Q: How does an antibody grip a nonpolar patch bordered by glutamates and a lysine? It has to cover the hydrophobic surface without stranding those charges, and that is the problem at this site on a KTSC domain-containing protein from Pseudomonadaceae.

The target is: MKHVAVSSRSLRSLGYDPEQQVLEVQFSSGALYRYEEVPPEAVQALLEAESLGRHFNQVFKPQHYRYRRVD

The starting Fv is: VH: EVQLVQSGAEVKKPGSSVKVSCKASGGTFSEYVYSWVRQAPGQGLEWMGAIFPLFRITNYAQKFQGRVTITADESTSTAYMELSSLRSEDTAVYYCARRELSRSALQYWGQGTLVTVSS VL: NFMLTQPHSVSESPGKTVTISCTRSSGSIEKHYVQWYQQRPGSAPTTVIYENDKRRSGVPDRFSGSIDSSSNSASLTISGLKTEDEADYYCQSKDGDFSELIFGGGTKLTVL

Co-folded model of the target and the binder:
């Protein structure tokens, strides 16, 4: 899955597969997480947020998408 | 350097469709957002929609939902905008513009493509 | 579902200062970045100010942007006006949580 680097203190990069609706998040720690059943609207909102890290914690995580660590 | 080179002017009949291309250079094509903005003669700028090619995420202005289709071809570094069911009020210059993913500023613009819908 | 309202035209003499306003009809102007574009006749728009008050590289420091929360507006200020500044100017912001970009109606600047 291809990733785009992002400008955030806590997040390093994001990857998304729109057909599987899987979002991959690489944290600045190097940890890699895969979130399932993530609609493209949620990914768009995350990418367009003025603060990616704040949006991730305050908006994305409260949706409780199923996830696993994959590194 | 960054360049956005658009396809040439077109004359269309009402009820037909037009597909405008925008070939991009500079940077990795799929990592930017490509917007389409139009300007009717003597009028202001109107955003139509955008694509983020890496994730294949599209967004359309509500006014154009159902008539506009925005696509991208990574292999040719080209974005496309297709507008269907053309009317005379669709006569405009159509611009493609590139922005960085986390910003709303349209930093690079194509030269524009005049589409004339005959009345 | 908001609008950005700009004056239709403004004019001022060379060497003077002009301010172009951009008023948001609903929602808070300060919650979403405002961009400013310059368009000369026959040309594509170019970015002059982004993220409220940041100048694009190569834009003279006589161009500045600002936000006034009390009037729910943004402003583009051009000091030391030159004849080359004659252009149409558009503000732009976005609609809340939507990705839709909204432009102001545009302002024609004439330098007399």
């Amino acid at each position: 899955m291809k990733h785009v680097a992002v400008s955030s203190r806590s997040l390093r990069s994001l990857g998304y597969d729109p057909e599987q609706q899987v979002l991959e998040v690489q944290f600045s720690s190097g940890a890699l997480y895969r979130y399932e059943e993530v609609p493209p609207e949620a990914v768009q909102a995350l990418l367009e947020a003025e603060s990616l890290g704040r949006h991730f914690n305050q908006v994305f995580k409260p949706q409780h998408y199923r996830y696993r660590r994959v590194d | 350097e960054v360049q956005l080179v658009q396809s040439g002017a077109e004359v269309k009949k009402p009820g037909s469709s037009v597909k405008v291309s925008c070939k991009a250079s500079g940077g990795t094509f799929s990592e930017y957002v490509y917007s389409w903005v139009r300007q009717a003669p003597g009028q202001g700028l109107e955003w139509m929609g955008a694509i983020f090619p890496l994730f294949r995420i599209t967004n359309y202005a509500q006014k154009f939902q159902g008539r506009v289709t925005i696509t991208a071809d990574e292999s040719t570094s080209t974005a496309y905008m297709e507008l269907s069911s053309l009317r005379s009020e669709d006569t405009a210059v159509y611009y493609c513009a590139r922005r960085e993913l986390s910003r709303s500023a349209l930093q690079y613009w194509g030269q524009g493509t005049l589409v004339t819908v005959s009345s | 579902n908001f609008m950005l309202t700009q004056p239709h035209s403004v004019s001022e003499s060379p060497g003077k200062t002009v301010t172009i306003s951009c008023t948001r009809s609903s929602g808070s102007i300060e919650k979403h970045y405002v961009q400013w574009y310059q368009q000369r006749p026959g040309s594509a728009p170019t970015t002059v100010i982004y993220e409220n008050d940041k100048r694009r590289s190569g834009v003279p420091d006589r161009f500045s942007g600002s936000i006034d929360s009390s009037s729910n507006s943004a402003s583009l200020t051009i000091s030391g006006l030159k004849t080359e500044d004659e252009a149409d100017y558009y503000c732009q912001s976005k609609d809340g949580d939507f990705s839709e970009l909204i432009f102001g109606g545009g302002t024609k600047l004439t330098v007399l």

A: The structures and binding effects here all come from computation, not measurement. HC and LC mark the binder's heavy and light chains, each numbered sequentially, and unprefixed residues are the target's. Each mutant is compared with the baseline, the best design so far.

Q: What do HC L54→D and HC R56→Y do in CDR-H2?

A: Predicted binding is much weaker. HC D54 forms a salt bridge with K2, but HC Y56 trades the arginine's bridge to E19 for contact with P18. Losing that bridge, or putting a charge against nonpolar V4, may be the cost.

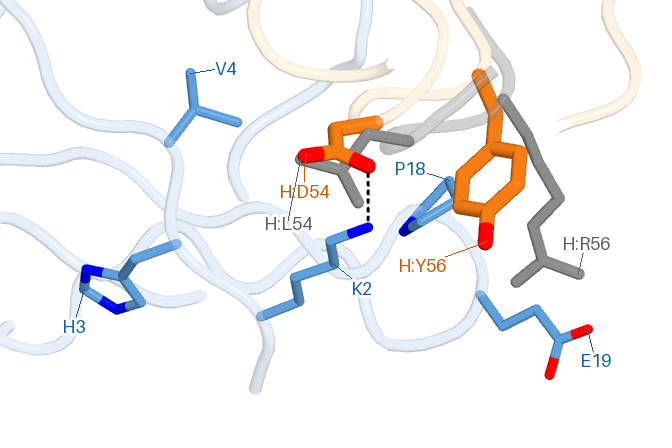
HC L54→D and HC R56→Y near K2, V4 and E19, with old side chains gray, new ones orange and target residues blue. Here and below, any dashes link polar atoms that lie close in one sampled model; the text counts only contacts that most of the models share.

Q: And HC F52→Y with HC S102→N?

A: Predicted affinity decreases sharply. HC Y52 leaves V4 and hydrogen-bonds to E48, while HC N102 in CDR-H3 newly reaches S7 and L52. These contacts don't explain the drop.

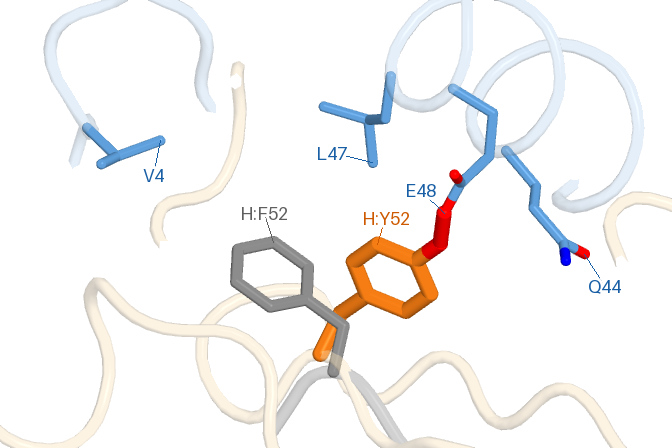
HC F52→Y beside V4, Q44, L47 and E48.

Q: What about HC L54→F with HC F55→L?

A: Predicted binding is stronger, and this becomes the baseline. The pose shifts: HC F54 takes over G15, Y16 and L47 from the old ring, while HC L55 lies against Y16, V43 and Q44. This order probably fits the surface between strand and helix better.

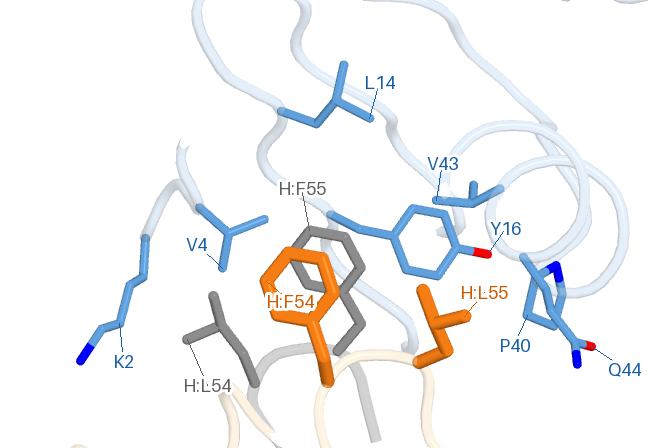
HC L54→F and HC F55→L among V4, Y16, V43 and Q44.

Q: How do HC T28→D and HC N59→L fare?

A: They weaken predicted binding. HC D28 gains a salt bridge to K2, but leucine cannot make HC N59's hydrogen bond to Q44, which may matter more.

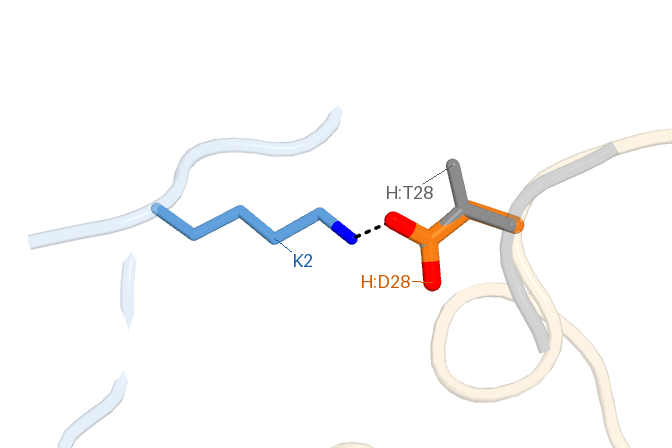
HC T28→D beside K2.

Q: HC R56→G with HC R99→N?

A: Predicted affinity decreases greatly, and no reliable pose emerges. The arginines pair with E19 and E48 in the baseline, so removing both plausibly costs two electrostatic anchors.

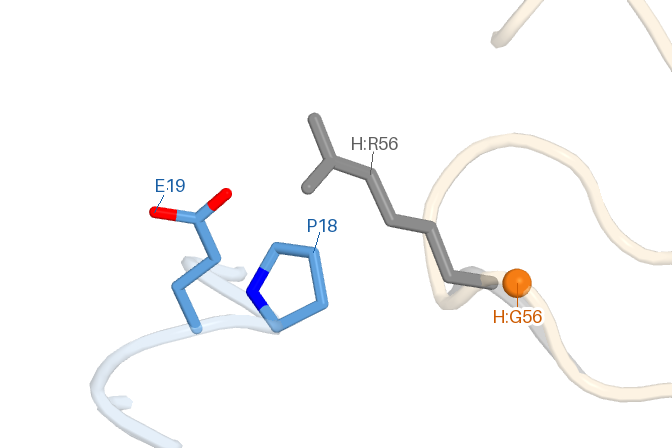
HC R56→G near P18 and E19, overlaid on the baseline pose.

Q: What about HC R56→M with HC L101→Y?

A: Predicted binding is far weaker. Methionine keeps P18 but cannot pair with E19. Tyrosine keeps L47 but loses V4, and LC Y33's backbone hydrogen bond to E50 disappears. Either substitution could be responsible.

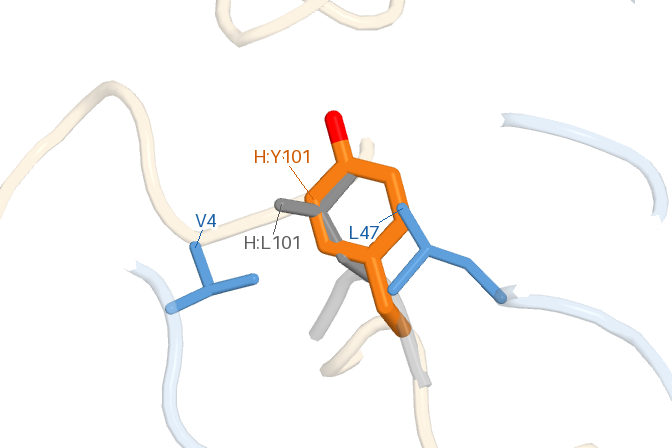
HC L101→Y beside V4 and L47.

Q: And HC L55→F with LC Y33→P?

A: There is a large decrease in predicted affinity. The pose shifts as HC F55 spreads onto V4, L14, G15 and L47 and leaves Q44. In CDR-L1, proline gives up the tyrosine's hold on E50.

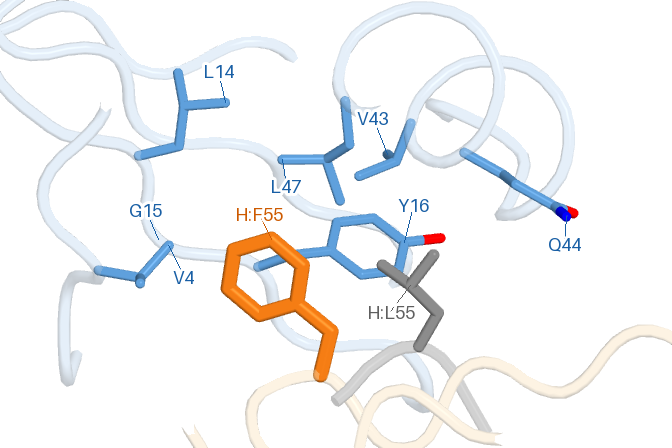
HC L55→F among V4, L14, Y16 and L47.

Q: What follows from HC L55→N and LC H32→N?

A: Much weaker predicted binding. HC N55 hydrogen-bonds to Q44 but abandons Y16 and V43, and the shifted pose breaks the E19 salt bridge. LC position 32 only grazes E50 either way, so a polar amide on a nonpolar surface is the likelier trouble.

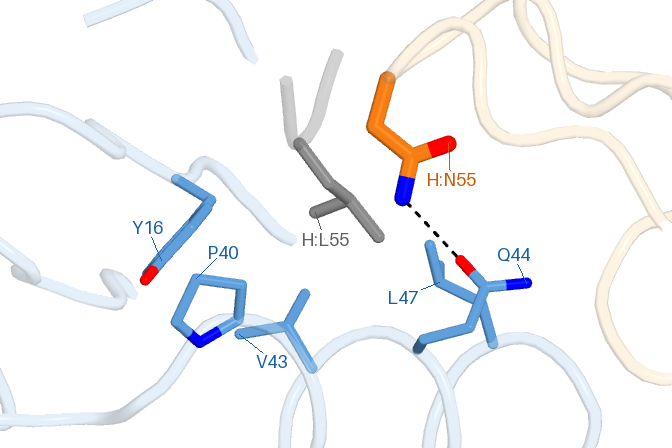
HC L55→N near Y16, V43 and Q44.

Q: HC L101→F with LC F98→P?

A: Predicted affinity decreases. HC F101 meets V4 and L47 as leucine does, and LC position 98 has no lasting contact in either form. However, LC K94 loses its salt bridge to E48, perhaps because proline reshapes CDR-L3.

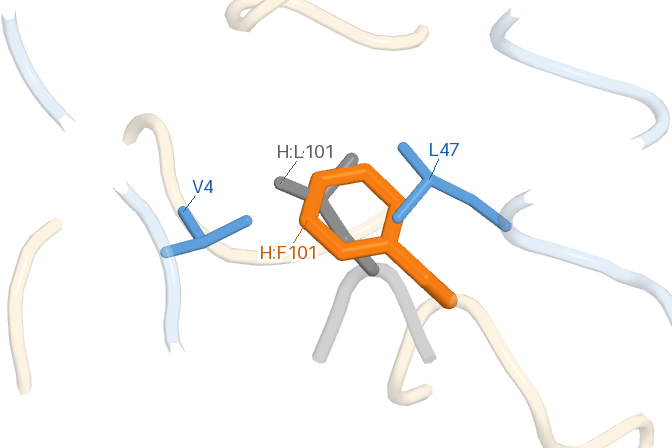
HC L101→F beside V4 and L47.

Q: How about HC L55→F with HC I57→V?

A: Predicted binding weakens greatly. Both positions lose Q44, and in the shifted pose HC F54 surrenders G15 and Y16 for K2 and H3. The adjacent rings seem to compete for one patch.

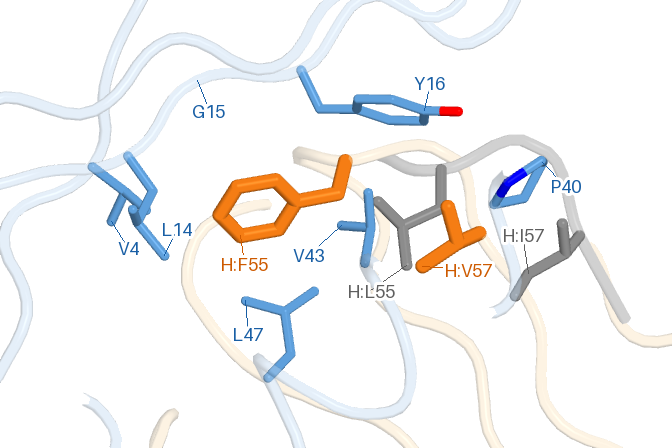
HC L55→F and HC I57→V near G15, Y16 and P40.

Q: And HC I57→L with HC S104→Q?

A: Predicted affinity increases, and both substitutions join the baseline. HC L57 keeps P40 and Q44 and adds E41, while HC Q104 brushes E48 where serine has no stable contact. Leucine branches farther from the backbone, which may suit this helix, though neither change is isolated.

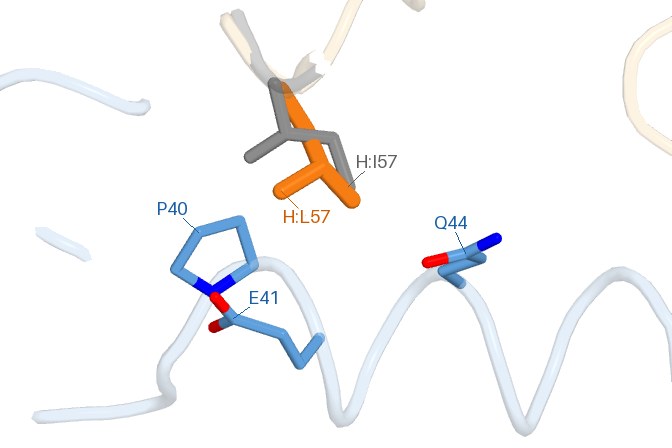
HC I57→L beside P40, E41 and Q44.

Q: What do HC F54→L and HC L55→F do now?

A: Predicted binding is weaker. With the starting order restored, the pose shifts, HC L54 returns to K2 and V4, and HC L57 loses E41. This supports placing the ring at HC position 54.

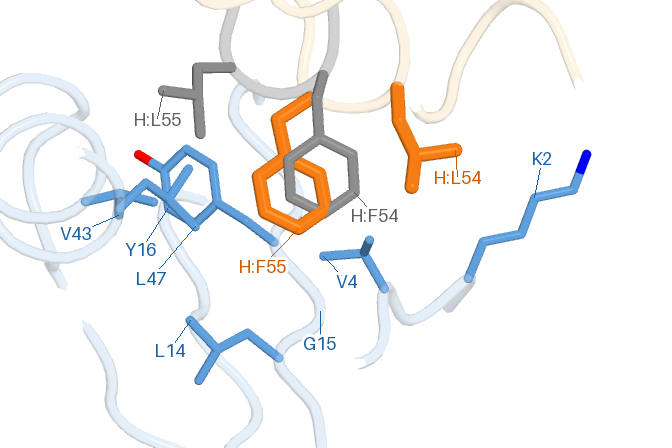
HC F54→L and HC L55→F near K2, V4 and Y16.

Q: HC L55→F with LC E30→D?

A: This mutant's predicted affinity decreases steeply. Neither LC acid makes a lasting target contact. HC F55 occupies G15 and Y16 while HC F54 loses them, again suggesting competition.

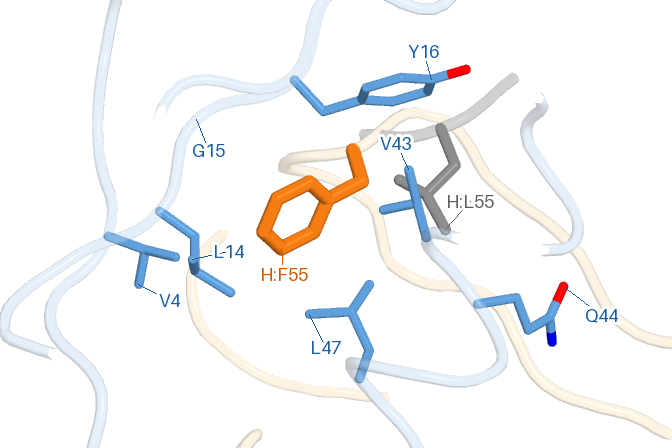
HC L55→F among L14, G15, Y16 and L47.

Q: Suppose HC L55→F comes with HC S102→A?

A: Predicted binding is far weaker. Alanine exchanges serine's slight touch on L47 for contact with L52, but the pose moves, HC F55 loses V43 and Q44, and HC F54 leaves G15 and Y16.

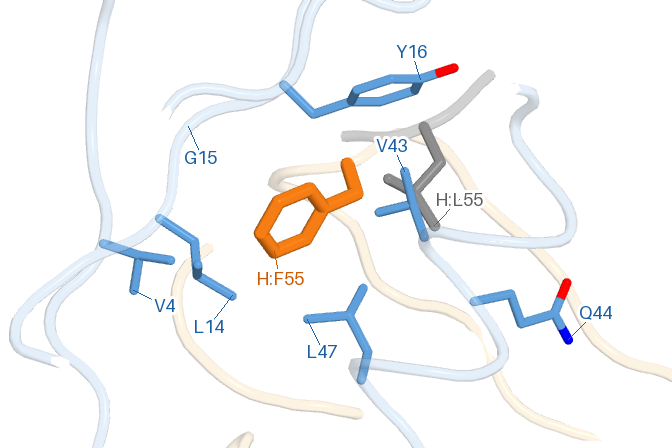
HC L55→F near Y16, V43 and Q44.

Q: What of HC F52→L with HC L55→F?

A: Predicted affinity falls a long way. The substitutions replace residues covering Y16, V43, Q44 and E48, but the new pose is too uncertain to explain the loss.

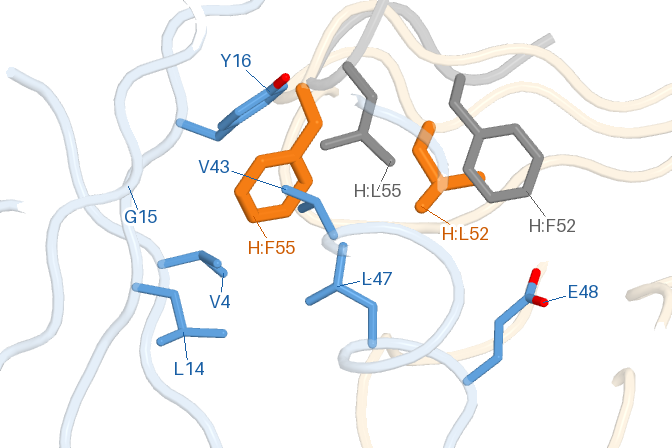
HC F52→L and HC L55→F near Y16, L47 and E48.

Q: And HC L55→F with LC D95→G?

A: The pair makes predicted binding much weaker. LC position 95 has no stable contact before or after. In the shifted pose, HC F54 loses G15 and Y16, and HC L57 loses E41.

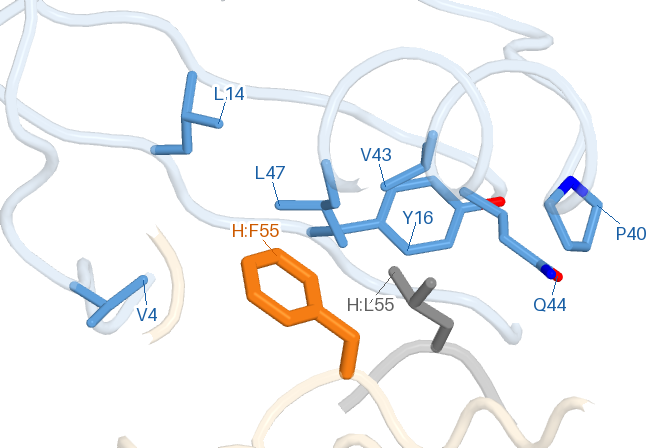
HC L55→F among V4, L14, Y16 and L47.

Q: How do HC L55→F and LC Y33→P fare on this baseline?

A: Predicted affinity decreases greatly, with no dependable pose. Disturbed CDR-H2 packing and loss of the tyrosine against E50 are both plausible causes.

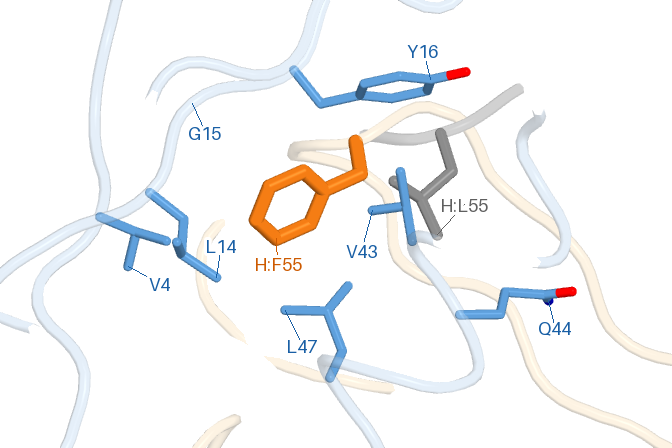
HC L55→F near Y16, V43, Q44 and L47.

Q: What about HC T28→D with HC S102→A?

A: Predicted binding is essentially unchanged, so the baseline stays. HC D28 turns a glancing contact with K2 into a salt bridge, and alanine skims L47 as serine does. The bridge may only repay the cost of shedding water. This hints that HC N59→L and HC L55→F drive the losses when paired with these substitutions earlier.

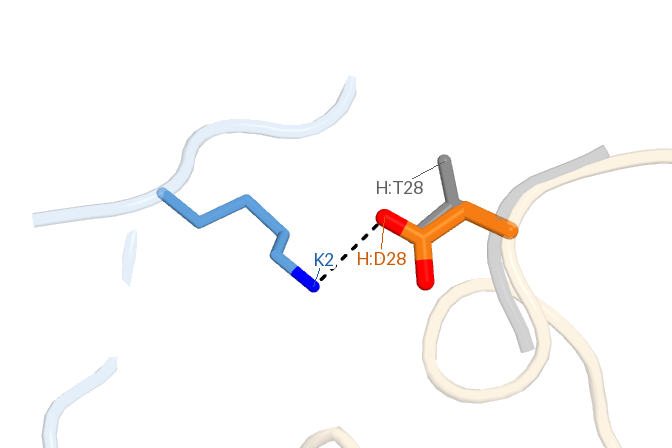
HC T28→D beside K2.

Q: Which design comes out best?

A: The one carrying HC L54→F, HC F55→L, HC I57→L and HC S104→Q. Its predicted binding is far stronger than the starting design's, and its interface is modelled with confidence.

Its sequence is: VH: EVQLVQSGAEVKKPGSSVKVSCKASGGTFSEYVYSWVRQAPGQGLEWMGAIFPFLRLTNYAQKFQGRVTITADESTSTAYMELSSLRSEDTAVYYCARRELSRQALQYWGQGTLVTVSS VL: NFMLTQPHSVSESPGKTVTISCTRSSGSIEKHYVQWYQQRPGSAPTTVIYENDKRRSGVPDRFSGSIDSSSNSASLTISGLKTEDEADYYCQSKDGDFSELIFGGGTKLTVL

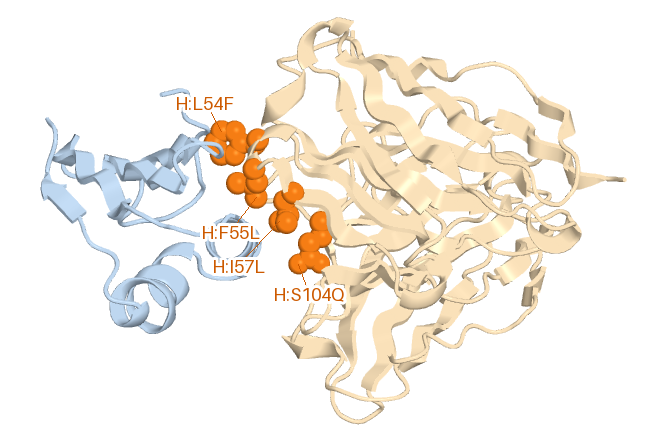
The whole final complex, with the target pale blue, the binder pale orange and side chains that differ from the start as orange spheres.

Q: So what does this target want from a binder?

A: The predictions favor a hydrophobic CDR-H2 with a particular arrangement: HC F54 on V4, G15 and Y16, the smaller HC L55 on Y16, V43 and Q44, and HC F52 and HC L57 along the helix. HC L101 covers V4 and L47 from CDR-H3. Around that core they favor complementary polar partners: HC R56 for E19, HC R99 and LC K94 for E48, and HC N59 for Q44. HC E31 pairs with K2, and LC Y33 rests on E50.

Because the substitutions come in pairs, individual roles remain inferences. Still, the predictions argue against phenylalanines at both HC 54 and 55, polar residues at either, aromatic rings at HC 101, prolines at LC 33 or 98, and removing the arginines that meet the acidic rim.